The target is a PilZ domain-containing protein from Oceanospirillaceae, possibly just one domain of it. The site lies mostly on its β-strands and neighbouring loops, and the binder is an antibody Fv. All structures and binding effects described here are computed, not measured.

Target sequence: MVSNPVNQREHPRFQPRQTISCQDLDGRISGRVMNLSESGFMLMSNAPSDVNESLIFRLELPLTPPHQITITSETIWCQKSSYSDEYGIGIQITQIDDLAYAALRRFLGDTNQATAA

Starting binder: VH: EVQLQESGPSLVKPSQTLSLTCSVTGDSITSGLWSWIRKFPGNKLEYMGYIWTSGSAYYHPSLKSRISITRDTSKNQYYLQLNSVTTEDTATYYCARLHFPYWGQGTSVTVSS VL: DIVLTQSPATLSVTPGDSVSLSCRASQSVRKNLHWYQQKSHESPRLLIKYASTLLSGIPSRFSGSGSGTDFTLSINSVETEDFGMYFCQQLRSNPYTFGGGTKLEIK

The predicted pose of the binder on its target:
């Protein structure tokens, strides 16, 4: 569920307690989700993405049972890590189907799976 | 290596339901997003809708009352049903993977009494 | 709906000419604008994705530019196999849409 603090984004961001793997459908970008909201996420990625690039991502939500969702996206920012060969990427979710949205909302509301960022 | 092939009737009578099949090889239909697109006489293209990996579908608003896109994952096929067709539904129908670049060869469908 | 307006509707050229085809969107599609070629009795063939990324196997005489609302497909030194229909497509916002097409024909 949404925590008491509300960040300055339109929707609150949550830090997952378990790793959420993330891959684009063409296989170029893969990584892990660092924070997540119903409208976007930050990805720590093996490869960069250009600002305004549109990608289709698959995310593995650690629900019971585990649940994959697919979303369309736009890259908002990309910065290379100063400590590794990874890239931080800010992603906006642009389309999501109703079943995937319900799964995302259930995950974000489960206090055992995510904490407010 | 991904291949798509449309199949179904080439002639349908007005008021009937158009039913088409897209057979997919070289990829699983559960790991992508899959579309139906049609080209009218006069070269106008219309994106009819697509099916998500979850099995839910998005439909063009002008078709929403009479279109259905479904799938059978065991056959690796997805389907178009278009109800209550008129002569204005005469077109070449294509199946295509949403995020490029694979299209079927297309199937010509005429709606005529 | 985002309307894509292609111009000109028909472009008559001699092989060897260089041409530019326009696609204008009624709202910003950022870079989510794609170009297809369709020859008679064939499926559309993707040439350019995301405004400017040339697909593998497409001749380098094709190029794309633009972002937002104004996009151009350029063909440097048209060859006889290039004649046919060209369509732009946006995948930014549902419903996804195509432009009305430009016919490239021999003069």

Binder residues are marked HC (heavy chain) or LC (light chain) and numbered sequentially along each chain. Each variant is compared with the parent sequence, meaning the best design so far.

## Variant 1: HC L33→P

Q: What happens to predicted binding in the HC L33→P variant?

A: It likely goes down, so the parent stays. In CDR-H1, leucine only grazes target L25, I56 and T70, while proline packs against the last two. The backbone of HC S31 gains a hydrogen bond to target R58, but two others disappear: HC S56 to target D97 and LC N32 to target S54. Those losses may outweigh the gains.

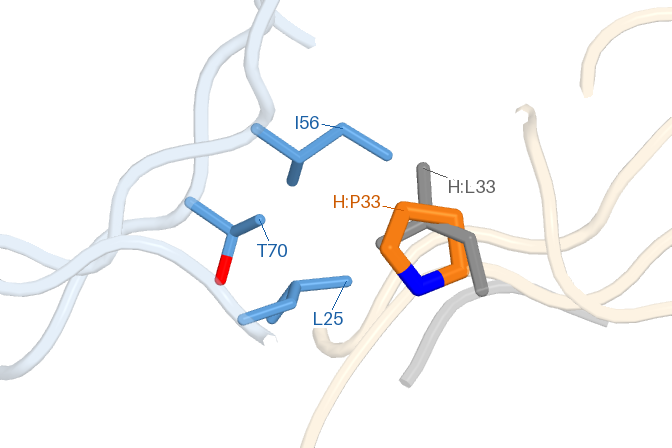
HC L33→P near target L25, I56 and T70, with the old side chain gray, the new one orange and target residues blue. Here and below, any dashes link polar atoms that lie close in one sampled model; only those that persist from model to model count as bonds in the text.

## Variant 2: HC S56→N

Q: Does HC S56→N sacrifice predicted binding strength?

A: Yes, the modelled strength drops, and the mutation is set aside. This CDR-H2 serine hydrogen-bonds to target D97. Asparagine rests against target D97 and L99 but makes no such bond, suggesting that the short hydroxyl is better placed for the carboxylate than a longer amide.

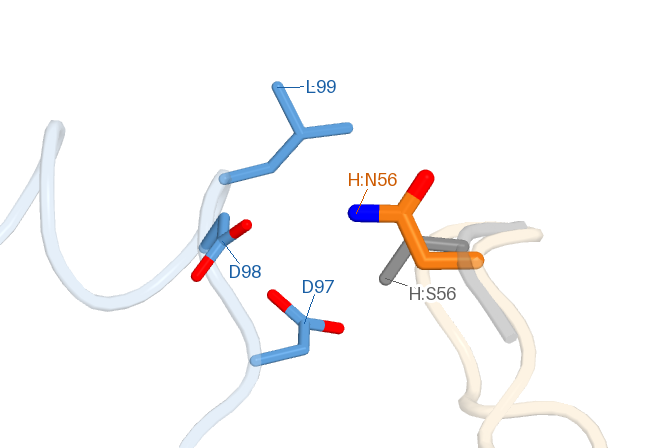
HC S56→N beside target D97, D98 and L99.

## Variant 3: HC S31→L

Q: How would HC S31→L change the binder's engagement with the target?

A: It is predicted to weaken engagement and is not kept. Serine and leucine alike only brush target L25 and R58 from CDR-H1, so the added hydrophobic bulk finds little to cover. HC S54 also loses its packing on target L99, though the contacts offer no clear explanation.

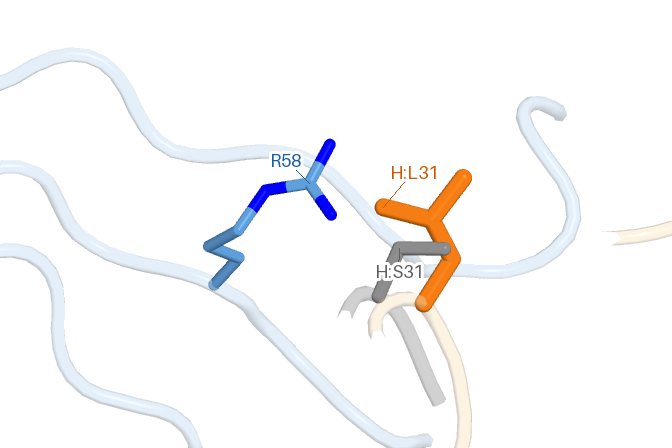
HC S31→L near target R58.

## Variant 4: HC S54→E

Q: Is HC S54→E expected to improve binding, or is it a liability?

A: It is a major predicted liability, so the parent stands. The CDR-H2 serine donates a hydrogen bond to target D97 and touches target L99. With glutamate, the complex has no reliable placement. Replacing a donor with a negative charge beside an aspartate plausibly turns attraction into repulsion.

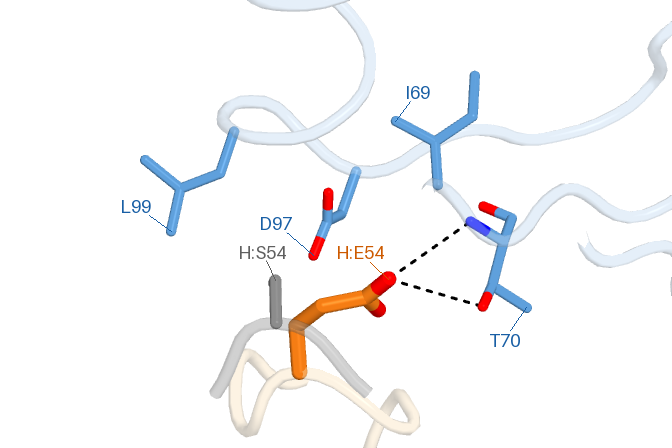
HC S54→E with target I69, T70, D97 and L99.

## Variant 5: LC R92→G

Q: Would LC R92→G be a step backward for this binder?

A: Yes, predicted binding worsens sharply, and arginine stays. From CDR-L3 it forms a salt bridge with target E74, while its backbone hydrogen-bonds to target Q95. The glycine variant cannot be positioned with confidence. Removing the charge and loosening the backbone could both contribute.

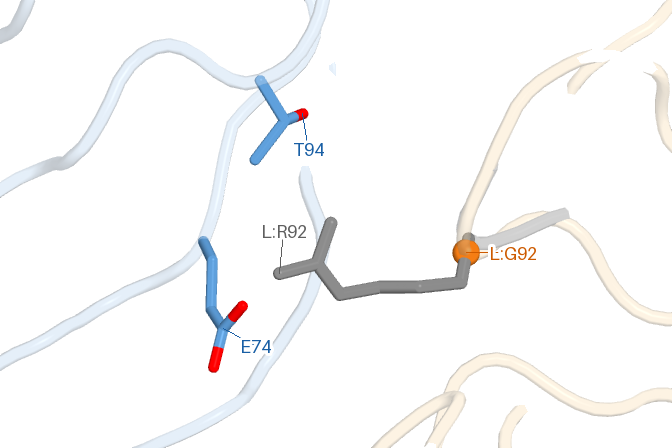
LC R92→G, laid onto the parent's pose, with target E74 and T94.

## Variant 6: HC W52→Y

Q: What happens to predicted binding in the HC W52→Y variant?

A: It likely falls a long way, so the mutation is dropped. This CDR-H2 tryptophan lies across target T70, Q95, I96 and D97. Tyrosine leaves the binding arrangement uncertain. Although also aromatic, its single ring may be too small to span that surface.

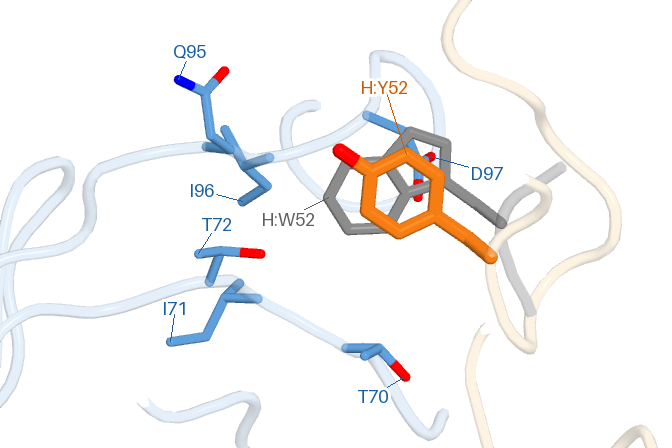
HC W52→Y against target T70, I71, T72, Q95, I96 and D97.

## Variant 7: HC H99→I

Q: Does HC H99→I sacrifice predicted binding strength?

A: Yes, some modelled strength is lost, and the parent is retained. Histidine in CDR-H3 packs against target L25 and I56, whereas isoleucine reaches only I56. Even with hydrophobic partners, a flat ring apparently fits here better than a branched aliphatic chain.

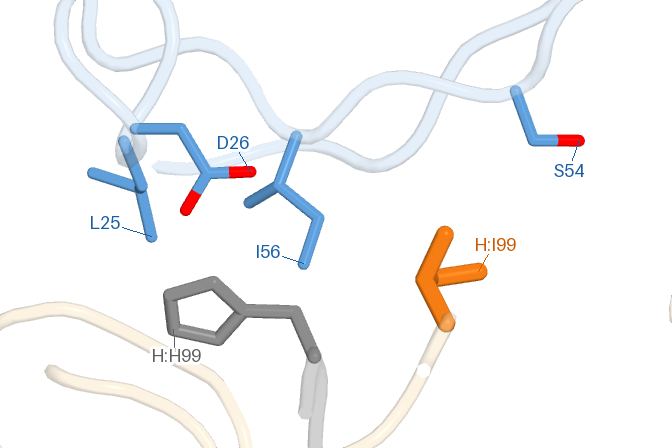
HC H99→I near target L25, D26, S54 and I56.

## Variant 8: HC S56→D

Q: How would HC S56→D change the binder's engagement with the target?

A: It greatly weakens computed engagement and is discarded. Aspartate still touches target D97, but serine's hydrogen bond gives way to two negative charges close together. HC S54 also loses contact with target L99. Repulsion probably explains why this fares worse than the similarly sized asparagine.

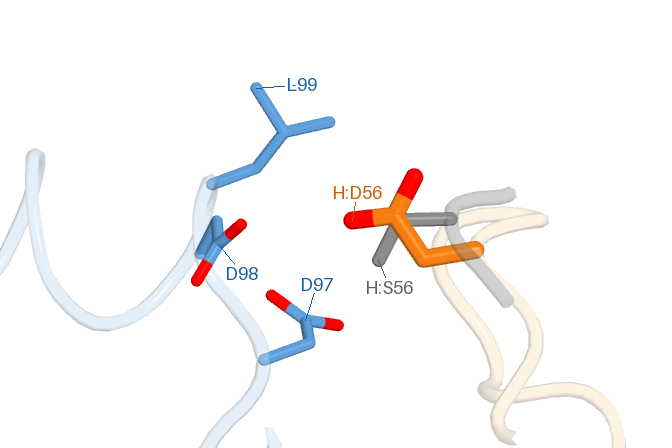
HC S56→D beside target D97, D98 and L99.

## Variant 9: HC S56→R

Q: Is HC S56→R expected to improve binding, or is it a liability?

A: It is a severe liability in the prediction, so serine remains. Arginine could in principle replace the hydrogen bond to target D97 with a salt bridge, yet no dependable pose emerges. Opposite charge is apparently not enough when the side chain is so much longer.

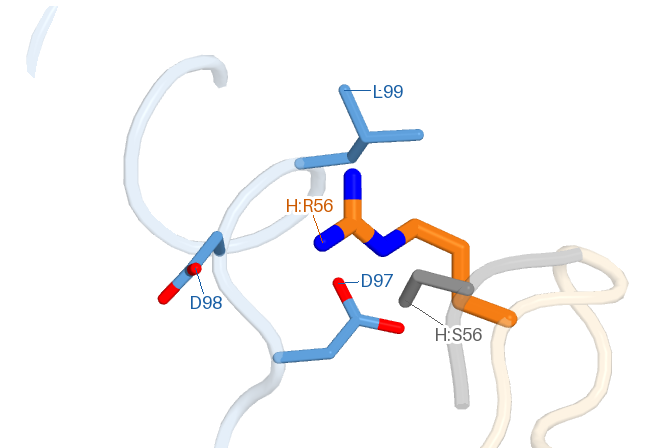
HC S56→R with target D97, D98 and L99.

## Variant 10: LC Y96→N

Q: Would LC Y96→N be a step backward for this binder?

A: Yes, predicted binding worsens, and the parent stays. The CDR-L3 tyrosine hydrogen-bonds to target Q95, while asparagine, probably too short, makes no consistent target contact. HC Y50 picks up a hydrogen bond to target Q95, which seemingly does not compensate, and HC S54 stops packing on target L99.

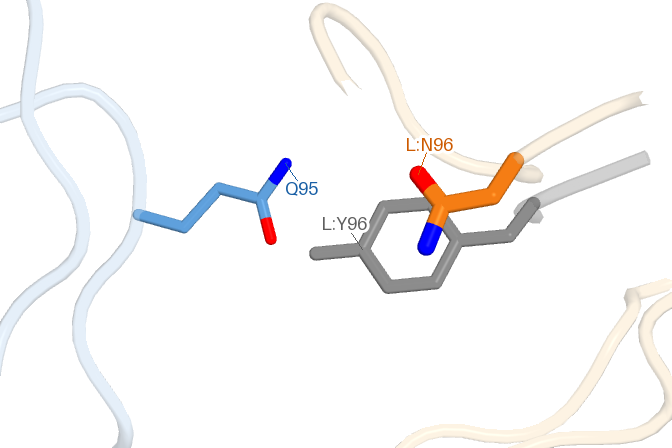
LC Y96→N near target Q95.

## Variant 11: HC W52→I

Q: What happens to predicted binding in the HC W52→I variant?

A: It likely drops steeply, so tryptophan is kept. Its contacts with target T70, Q95, I96 and D97 give way to an unresolved binding mode. Together with the tyrosine result, this suggests that neither hydrophobicity nor aromaticity alone replaces the broad indole ring.

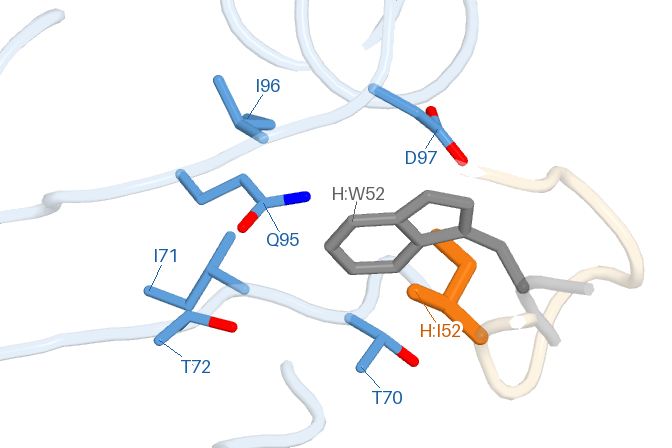
HC W52→I against target T70, I71, T72, Q95, I96 and D97.

## Variant 12: HC G32→Y

Q: Does HC G32→Y sacrifice predicted binding strength?

A: No, the modelled strength improves, and this becomes the parent sequence. Glycine in CDR-H1 scarcely reaches target L25. Tyrosine packs against target L25, D26 and I56 and hydrogen-bonds to D26, so a ring with a polar tip seems to suit this mixed patch. The gain comes despite losing HC S54's packing on target L99 and LC N32's hydrogen bond to target S54.

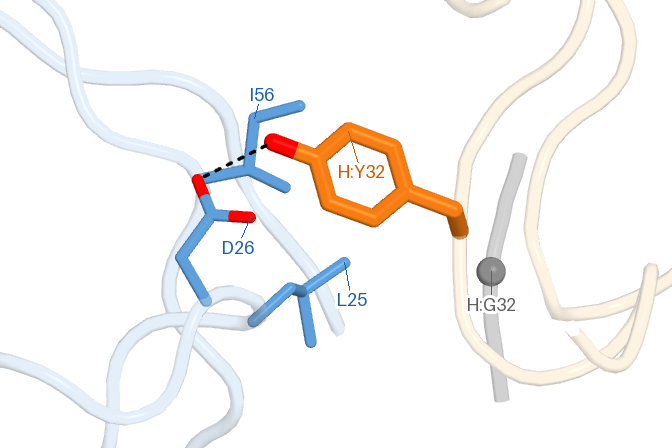
HC G32→Y with target L25, D26 and I56.

## Variant 13: HC W52→I

Q: How would HC W52→I change engagement with the target now that HC Y32 is present?

A: It again weakens predicted engagement drastically and is not adopted. In this parent, tryptophan covers target I71 and T72 as well as T70, Q95, I96 and D97. Isoleucine once more yields no trustworthy pose, so the added tyrosine does not appear to make the indole dispensable.

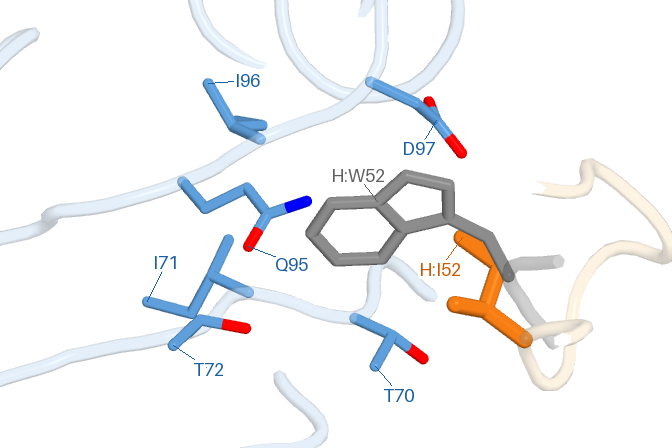
HC W52→I in the new parent, with target T70, I71, T72, Q95, I96 and D97.

## Variant 14: HC S56→Y

Q: Is HC S56→Y expected to improve binding, or is it a liability?

A: It is a large predicted liability, leaving the parent unchanged. Serine hydrogen-bonds to target D97, whereas the tyrosine variant has no convincing placement. Tyrosine carries a hydroxyl too, but much farther from the backbone. As with asparagine, aspartate and arginine, the inference is that this spot needs a small donor.

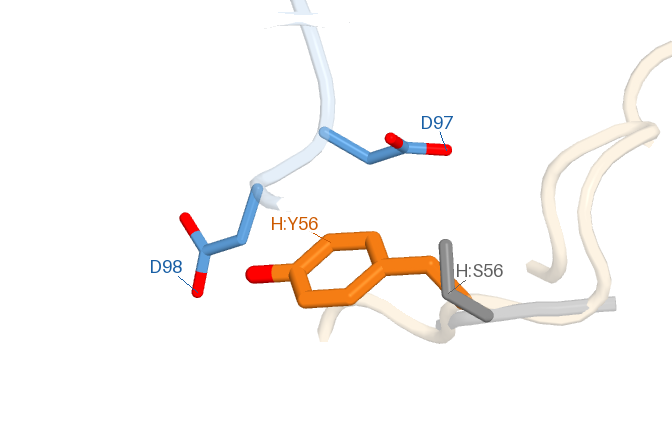
HC S56→Y near target D97 and D98.

## Variant 15: LC Y50→D

Q: Would LC Y50→D be a step backward for this binder?

A: No, it is a predicted step forward and joins the parent sequence. In CDR-L2, both residues pack against target E53 and S54 and hydrogen-bond to the backbone of target S54. Aspartate adds a second hydrogen bond to that serine. LC N32 also regains its bond to target S54, and LC R92 gains one to target Q92. This richer polar network may account for the improvement.

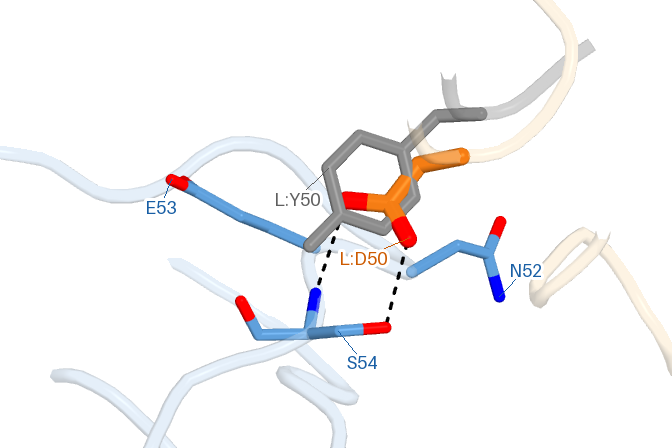
LC Y50→D beside target N52, E53 and S54.

## Variant 16: HC T53→W

Q: What happens to predicted binding in the HC T53→W variant?

A: It likely plunges, so threonine stays. This CDR-H2 residue hydrogen-bonds to target T70, and with tryptophan the complex cannot be modelled confidently. The large ring removes the hydroxyl and probably crowds the target's strand.

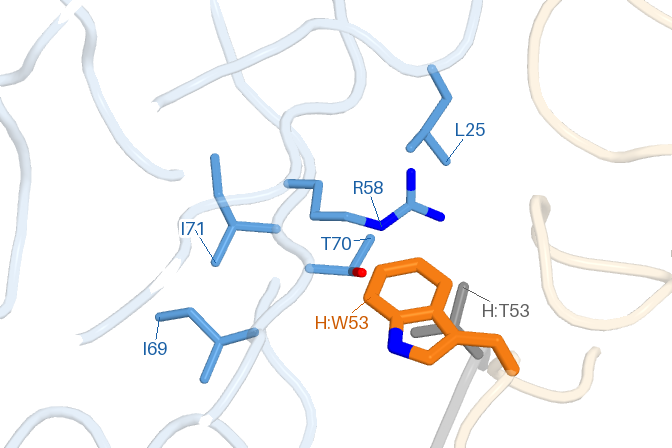
HC T53→W, laid onto the parent's pose, with target L25, R58, I69, T70 and I71.

## Variant 17: HC L33→P

Q: Does HC L33→P sacrifice predicted binding strength alongside HC Y32 and LC D50?

A: No, the modelled strength improves, and the mutation is carried forward. Proline packs on target I56 just as leucine does, but CDR-H3 gains contacts: HC L98 with target I56 and HC H99 with target T72. LC N32 loses its hydrogen bond to target S54. Since the same mutation hurts the starting design, its effect depends on context, perhaps through how proline shapes the loop next to HC Y32.

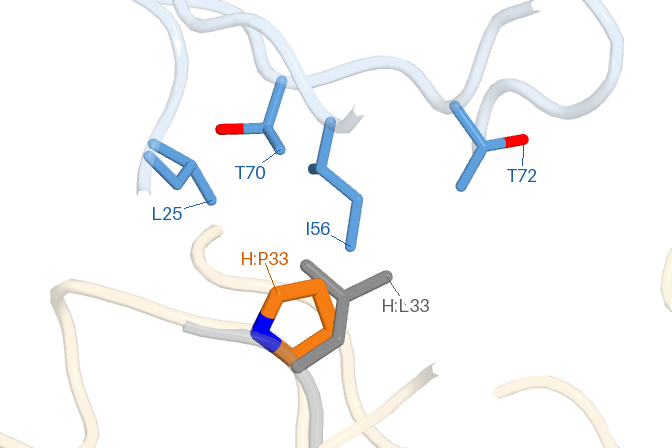
HC L33→P near target L25, I56, T70 and T72.

## The resulting design

The best design combines HC G32→Y, LC Y50→D and HC L33→P. It is predicted to bind far better than the starting binder, with a confidently modelled interface.

Final binder: VH: EVQLQESGPSLVKPSQTLSLTCSVTGDSITSYPWSWIRKFPGNKLEYMGYIWTSGSAYYHPSLKSRISITRDTSKNQYYLQLNSVTTEDTATYYCARLHFPYWGQGTSVTVSS VL: DIVLTQSPATLSVTPGDSVSLSCRASQSVRKNLHWYQQKSHESPRLLIKDASTLLSGIPSRFSGSGSGTDFTLSINSVETEDFGMYFCQQLRSNPYTFGGGTKLEIK

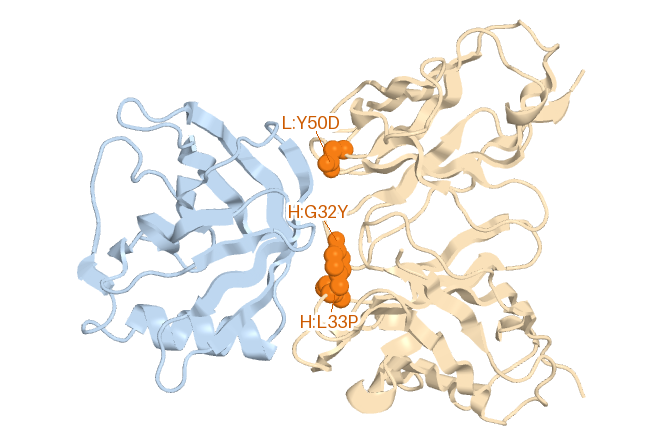
The whole final complex, with the target pale blue, the binder pale orange and the side chains that differ from the start as orange spheres.

## What this target wants

The predictions favor a broad tryptophan at HC 52, spanning target T70 to T72 and Q95 to D97. Around it they favor small hydroxyl residues: HC T53 for target T70, and HC S54 and S56 for target D97. At the target's L25, D26 and I56 patch, they favor tyrosine at HC 32 and histidine at HC 99. Proline at HC 33 is favored only in the background containing HC Y32 and LC D50.

On the light chain, the predictions favor arginine at LC 92 to pair with target E74, tyrosine at LC 96 to reach target Q95, and aspartate at LC 50 to hydrogen-bond with target S54.

They argue against acidic side chains facing target D97, larger residues at HC 53, 54 or 56, leucine at HC 31, and smaller replacements for HC W52, LC R92 or LC Y96.